# Binding a NifU family protein around its methionine

A methionine, with its long, flexible, hydrophobic side chain, is the landmark of this site on a NifU family protein from Chloroflexota. The starting design is a helical minibinder of 86 residues that meets the site mainly through its helices 2 and 4. All structures and binding effects here come from computation, and none is an experimental result.

Target sequence: MNDLYERVDKALDEIRPYIHSHAGDVNIVDVSEDGVVKIQMVGTCHGCPMSMLTLRLGIERILIDKVEGVTSVISIRPDEIDFDEIESPNAATS

Starting design: SRKEKKKIFKKLKKEFEKKLDKLEKKLKKEGKKKSKLAIFMVDIAKEAADILLEEGPDEIAAMSEEEMEEMFDDQIDFVRAFAPPQ

In silico complex, binder last:
Amino acid sequence: MNDLYERVDKALDEIRPYIHSHAGDVNIVDVSEDGVVKIQMVGTCHGCPMSMLTLRLGIERILIDKVEGVTSVISIRPDEIDFDEIESPNAATS
Amino acid sequence: SRKEKKKIFKKLKKEFEKKLDKLEKKLKKEGKKKSKLAIFMVDIAKEAADILLEEGPDEIAAMSEEEMEEMFDDQIDFVRAFAPPQ
Repeated sequence: MNDLYERVDKALDEIRPYIHSHAGDVNIVDVSEDGVVKIQMVGTCHGCPMSMLTLRLGIERILIDKVEGVTSVISIRPDEIDFDEIESPNAATS
Repeated sequence: SRKEKKKIFKKLKKEFEKKLDKLEKKLKKEGKKKSKLAIFMVDIAKEAADILLEEGPDEIAAMSEEEMEEMFDDQIDFVRAFAPPQ
């Protein structure tokens, strides 16, 4: 019960080796008292949007399913420009 | 065209899901505890493909058929990497 952060971190440890093997990582940004977990996905998956989406969804599902007290997960991508350039790459007509 | 690209994506997604089903069967047959994560990730990868199809028409339209094939193949390998080495 205490240590929601610790339980989230422990659950993430089950998949960190796989994330690291794909040149990525996941950081816990915040764990709120009401069970909202903010995570940050860092690194690259060879620029493949589907690998990143799959990984993000997997992490979110694991945390909600395996960590009592987690109600929702928010993924933050501050180091990737795909969030911003995807919505308006000057190559919107690439 | 966007319609054509979506059609191609759906075809490749169907093939991708069949490959994932085969992978899942192999992992379940082996019964290894460490394969549980990979089996879980099979379902997630299917869901991600569904989400991209429904919510990413611009992303799909921006890919060639060859890029889509490579993306799905890479996803198979990505999911397989969650299983212990054979």

The methionine is target M50, on a helical stretch that continues through T54 to R61 and I62. A neighbouring target helix carries Y18 and H22. Each mutant is made from the best design so far and compared with it.

## Helix 2 against the target's T54

Mutant A45→P/A48→W is predicted to impair binding severely. Binder A48 rests on target L53 and T54, while A45 only grazes M50 and T54. The mutant has no reliable pose. Proline may disrupt helix 2, and tryptophan may be too large for the alanine's space.

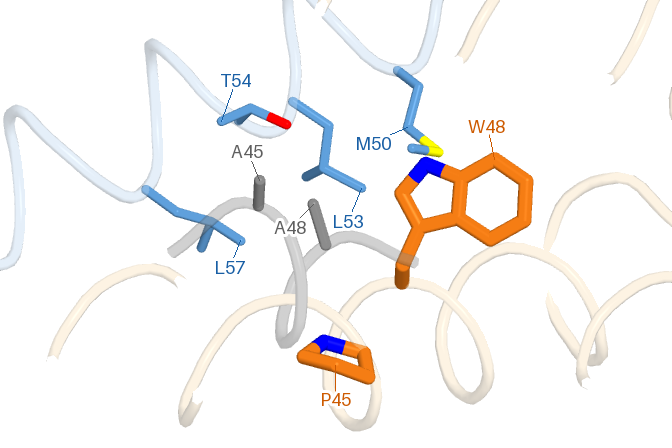
A48→W and A45→P laid onto the earlier pose by target M50, L53, T54 and L57, with old side chains gray, new ones orange and target residues blue. These views use one predicted model apiece and draw its polar contacts as dashes; the discussion ignores those that don't recur across predictions.

A48→W/M71→L also brings a large predicted loss, again without a dependable pose. The replaced M71, on binder helix 4, lies against target M50. Tryptophan is common to both mutants, which suggests crowding at binder position 48, though it is never tested alone.

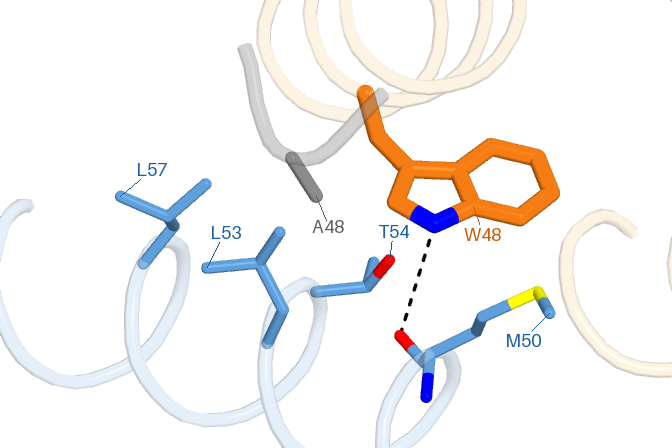
A48→W by target M50, L53, T54 and L57.

L37→I/A45→Y leaves predicted binding about the same. On helix 2, binder I37 keeps the leucine's contact with target Y18 but loses I15, while Y45 settles on target T54. Binder Q75 and F78 let go of T54, so gains and losses may cancel.

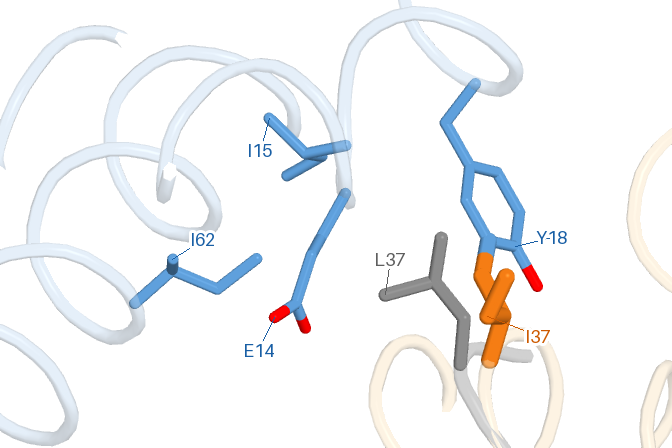
L37→I among target E14, I15, Y18 and I62.

## The target surfaces at G58 and H22

I44→G/F78→R is predicted to improve binding, and both edits are carried forward. On helix 2, glycine gives up most of the isoleucine's packing on target T54, L57, G58 and R61. On helix 4, arginine stays against target H22 and S51, leaves T54 and L55, and adds a hydrogen bond to S51. Binder K36 also gains a salt bridge to target D65. A polar tip may suit the histidine and serine better than a phenyl ring does, but this mutant cannot separate the edits.

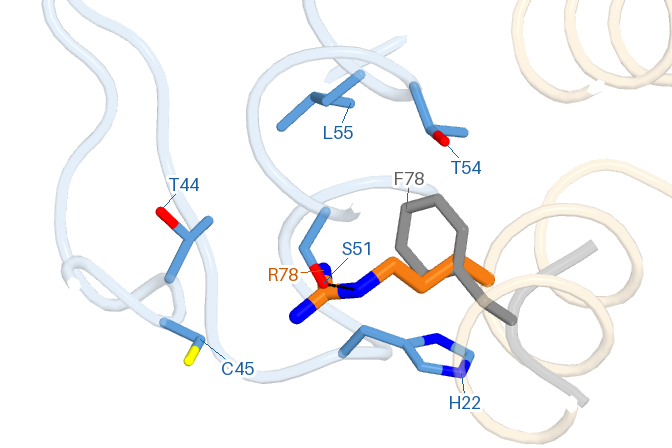
F78→R by target H22, C45, S51, T54 and L55.

## The edge at the target's P49

With L52→M, predicted binding hardly moves. This helix 2 residue still lies on target M50 and now reaches L53, while binder R78 loses its packing on target H22. Either hydrophobic side chain appears adequate.

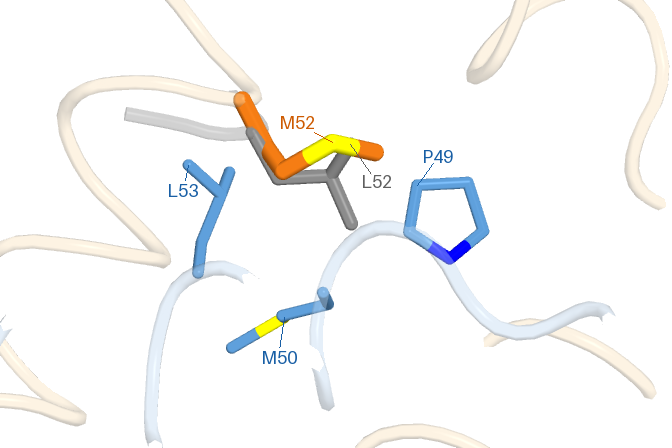
L52→M beside target P49, M50 and L53.

E59→D makes no appreciable difference to predicted binding. On binder helix 3, the shorter acid keeps both the charge and the contact with target P49.

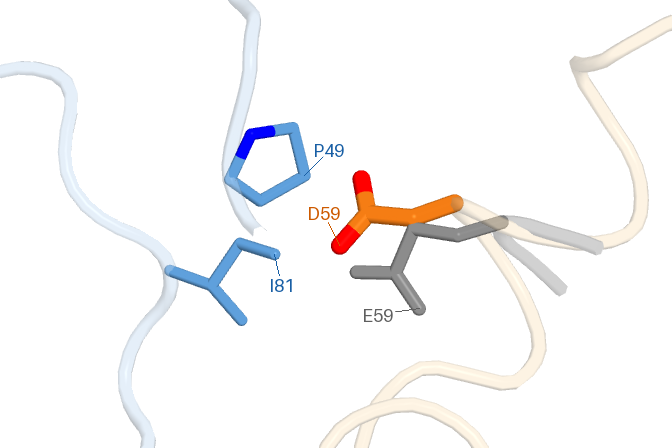
E59→D near target P49 and I81.

## The alanines of helices 2 and 4

A48→S/A81→P is predicted to impair binding. Binder S48 keeps target L53 and T54 and hydrogen-bonds to T54, but loses M50. On helix 4, binder P81 only brushes target Y18 and H22, much as alanine does. Burying a hydroxyl or putting proline in a helix could outweigh the new bond.

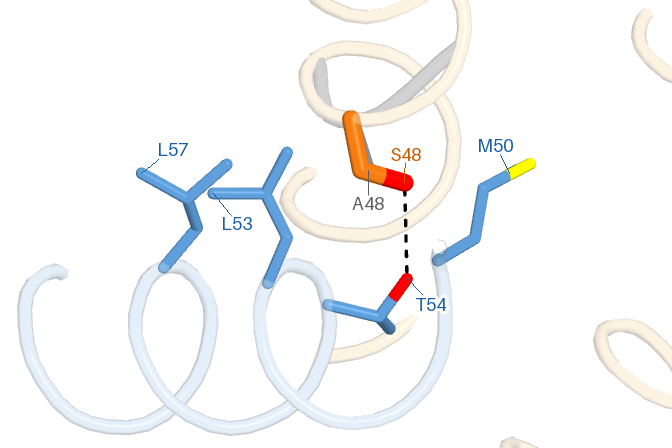
A48→S by target M50, L53, T54 and L57, with the old binder laid onto the new pose.

Predicted binding also falls with A45→G/A81→G. Both binder positions make only glancing contact before and after, 45 with target M50 and T54, and 81 around Y18 and H22. The contacts explain little, though glycine's flexibility may loosen the helices.

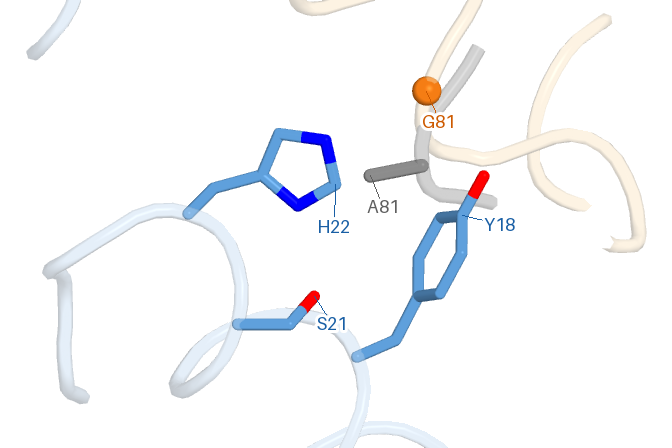
A81→G near target Y18, S21 and H22.

## Around the target's R61

D43→Q/D77→N is neutral for predicted binding. On helix 2, binder Q43 adds a hydrogen bond to target R61, which the aspartate already touches. On helix 4, position 77 loses its backbone hydrogen bond to target H22, so one bond may offset the other.

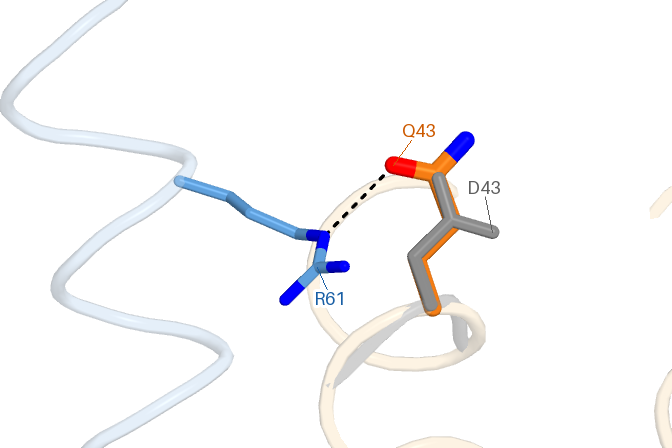
D43→Q at target R61, with the old binder laid onto the new pose.

G44→M is predicted to improve binding and joins the best design so far. Where glycine makes little contact, binder M44 packs on target L57, G58 and R61. Having no side chain, G58 probably leaves a hollow that a flexible methionine can fill. Binder F40 also gains G58, and M41 gains target I15 and Y18, although the salt bridge from binder K36 to target D65 goes.

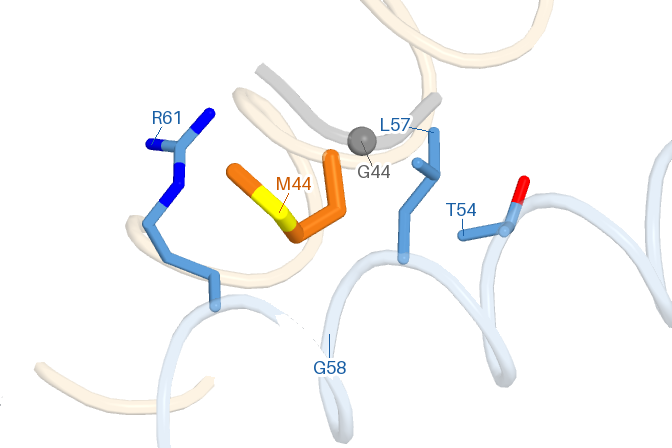
G44→M against target T54, L57, G58 and R61.

## Helix 4 between the target's M50 and H22

For Q75→D, the prediction is a large impairment. Binder Q75 lies on target M50. Aspartate keeps that contact and even hydrogen-bonds to T54, but likely pays heavily for shedding water from its charge beside a hydrophobic residue. Binder M41 also loses target I15 and Y18, and binder F82 loses target P17.

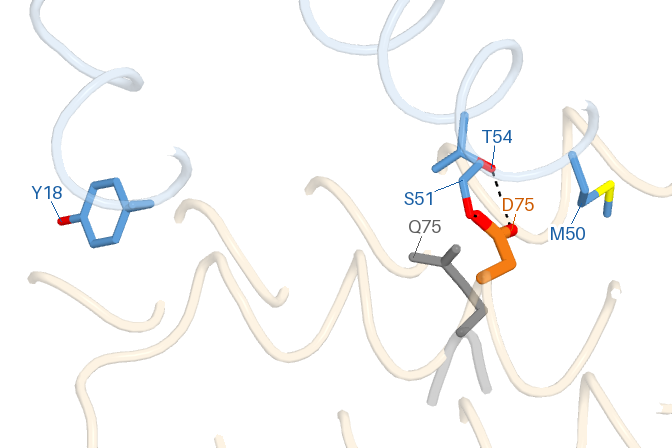
Q75→D among target Y18, M50, S51 and T54.

R78→F/A81→S is predicted to impair binding. Binder F78 trades the arginine's contact with target S51 for T54 and L55. Binder S81 hydrogen-bonds to target H22, where alanine has no lasting contact. The same M41 and F82 contacts disappear, hinting at a shift along the target's Y18 helix.

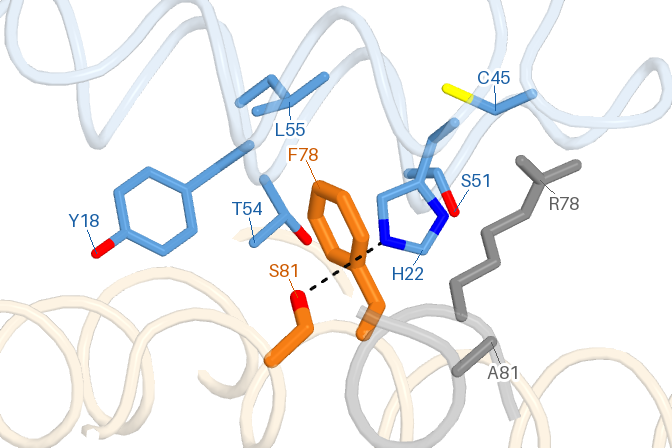
R78→F and A81→S by target Y18, H22, S51, T54 and L55.

I51→V/R78→F likewise lowers predicted binding. On helix 2, binder V51 keeps target L53 but no longer reaches L57, and binder F78 again exchanges target S51 for T54 and L55. Both mutants that restore phenylalanine fare worse, which suggests that arginine suits this partly polar spot.

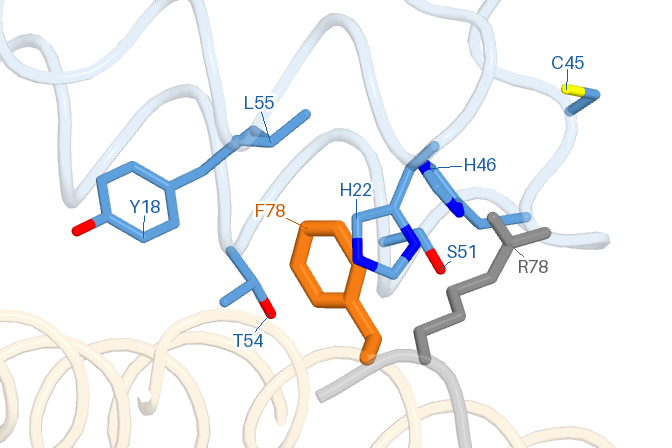
R78→F by target Y18, H22, S51, T54 and L55.

## The flanks of helix 2 and the middle of helix 4

D43→G/L52→M is predicted to impair binding. Binder position 43 has no stable target contact with either residue, while M52 rests on target M50 more firmly than leucine does. Since L52→M alone is neutral in an earlier design, glycine weakening helix 2 is the likelier cause.

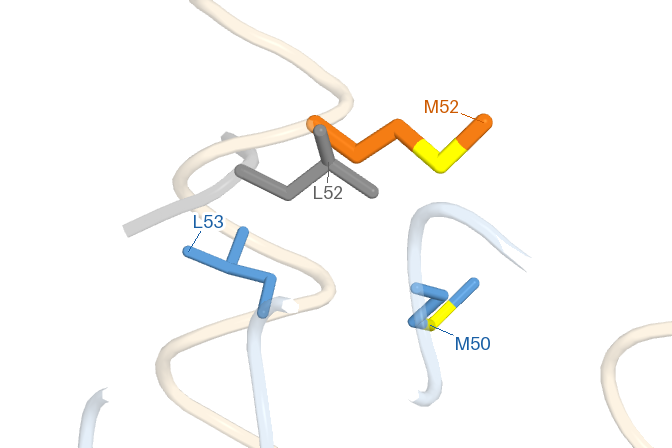
L52→M beside target M50 and L53.

Q75→D/A81→S reduces predicted binding, though less than Q75→D alone. Binder D75 again touches target M50 and hydrogen-bonds to T54, while binder S81 only skims target Y18, S21 and H22. Serine seems to soften the loss, but the contacts do not show how.

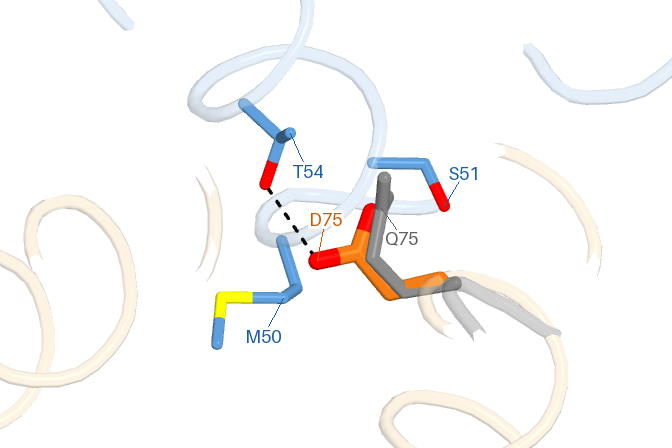
Q75→D by target M50, S51 and T54, with the old binder laid onto the new pose.

A steep drop in predicted binding follows F40→R/L52→I. Binder F40 covers target G58, R61 and I62, whereas arginine holds only I62 and brings a positive charge near R61. Binder I52 gains packing on target M50, but binder A49 loses it. Removing the ring is a plausible cause, although β-branched isoleucine may contribute.

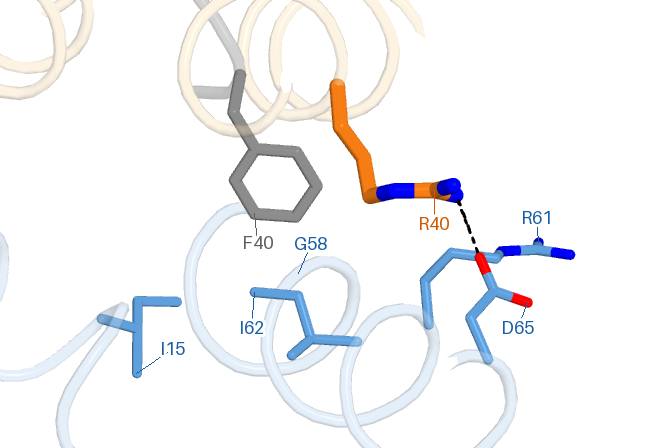
F40→R among target I15, G58, R61, I62 and D65.

## Facing the target's L53

A48→T/F72→R is predicted to impair binding greatly, and no trustworthy pose emerges. Threonine adds a branch where binder A48 meets target L53 and T54. Arginine puts a charge where binder F72, on helix 4, covers target M50. Either could disrupt this hydrophobic centre.

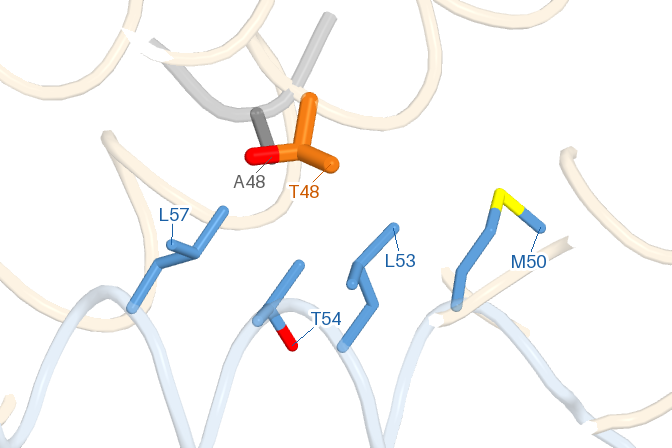
A48→T by target M50, L53, T54 and L57.

I51→V/A81→S is predicted to improve binding, and both edits are kept. Binder V51 retains target L53 and gives up L57. Binder S81 adds a hydrogen bond to target H22, and binder Q75 gains one to target Y18. These bonds may explain the gain, but neither edit is tested alone on this design. Each also appears in a weaker mutant with R78→F, further implicating the phenylalanine.

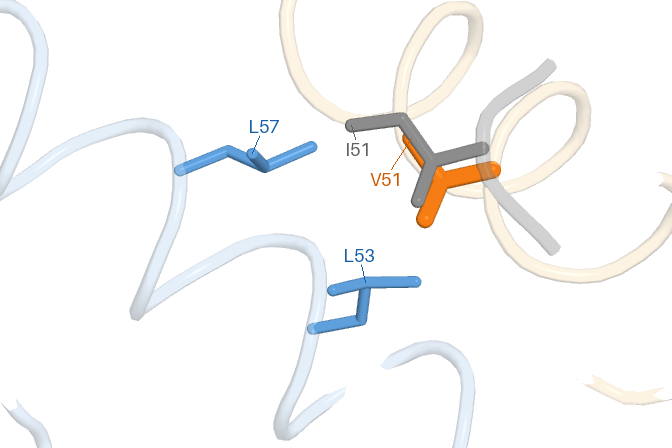
I51→V beside target L53 and L57.

L52→M once more leaves predicted binding essentially unchanged. Binder L52 lightly touches target P49, M50 and L53, while methionine settles on P49, apparently with little benefit at this edge.

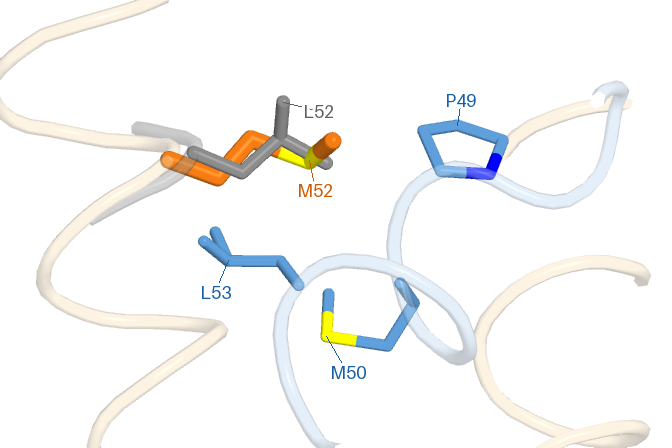
L52→M by target P49, M50 and L53.

## The interface as a whole

The best design overall carries I44→M/I51→V/F78→R/A81→S. It has a confidently modelled interface and is predicted to bind far better than the starting design.

Final design: SRKEKKKIFKKLKKEFEKKLDKLEKKLKKEGKKKSKLAIFMVDMAKEAADVLLEEGPDEIAAMSEEEMEEMFDDQIDRVRSFAPPQ

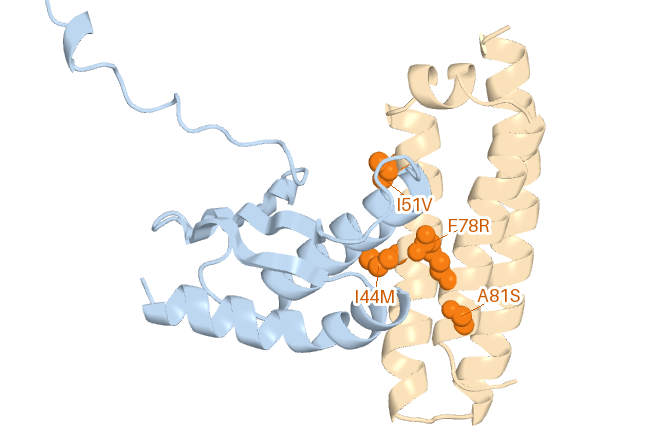
The final complex, with the target pale blue, the binder pale orange and side chains that differ from the start as orange spheres.

The predictions favor a hydrophobic surround for target M50, supplied by binder A49, M71 and F72, with neutral Q75 alongside. They favor alanine at binder 48 against target L53 and T54, since every mutant that replaces it fares worse, though always with a second edit. Further along, binder M44 and F40 cover target G58 and its neighbours, and binder E47 forms a salt bridge with target R61. Binder L37, M41 and F82 enclose target Y18.

Near target H22 and S51, the predictions favor polar side chains, with arginine at binder 78 and serine at 81, the latter together with valine at 51. Binder positions 52 and 59 tolerate the conservative swaps tested singly. The clearest edit to avoid is aspartate at binder 75. Paired edits also argue against phenylalanine at 78, arginine at 40 or 72, and proline or glycine at the helical positions 45 and 81.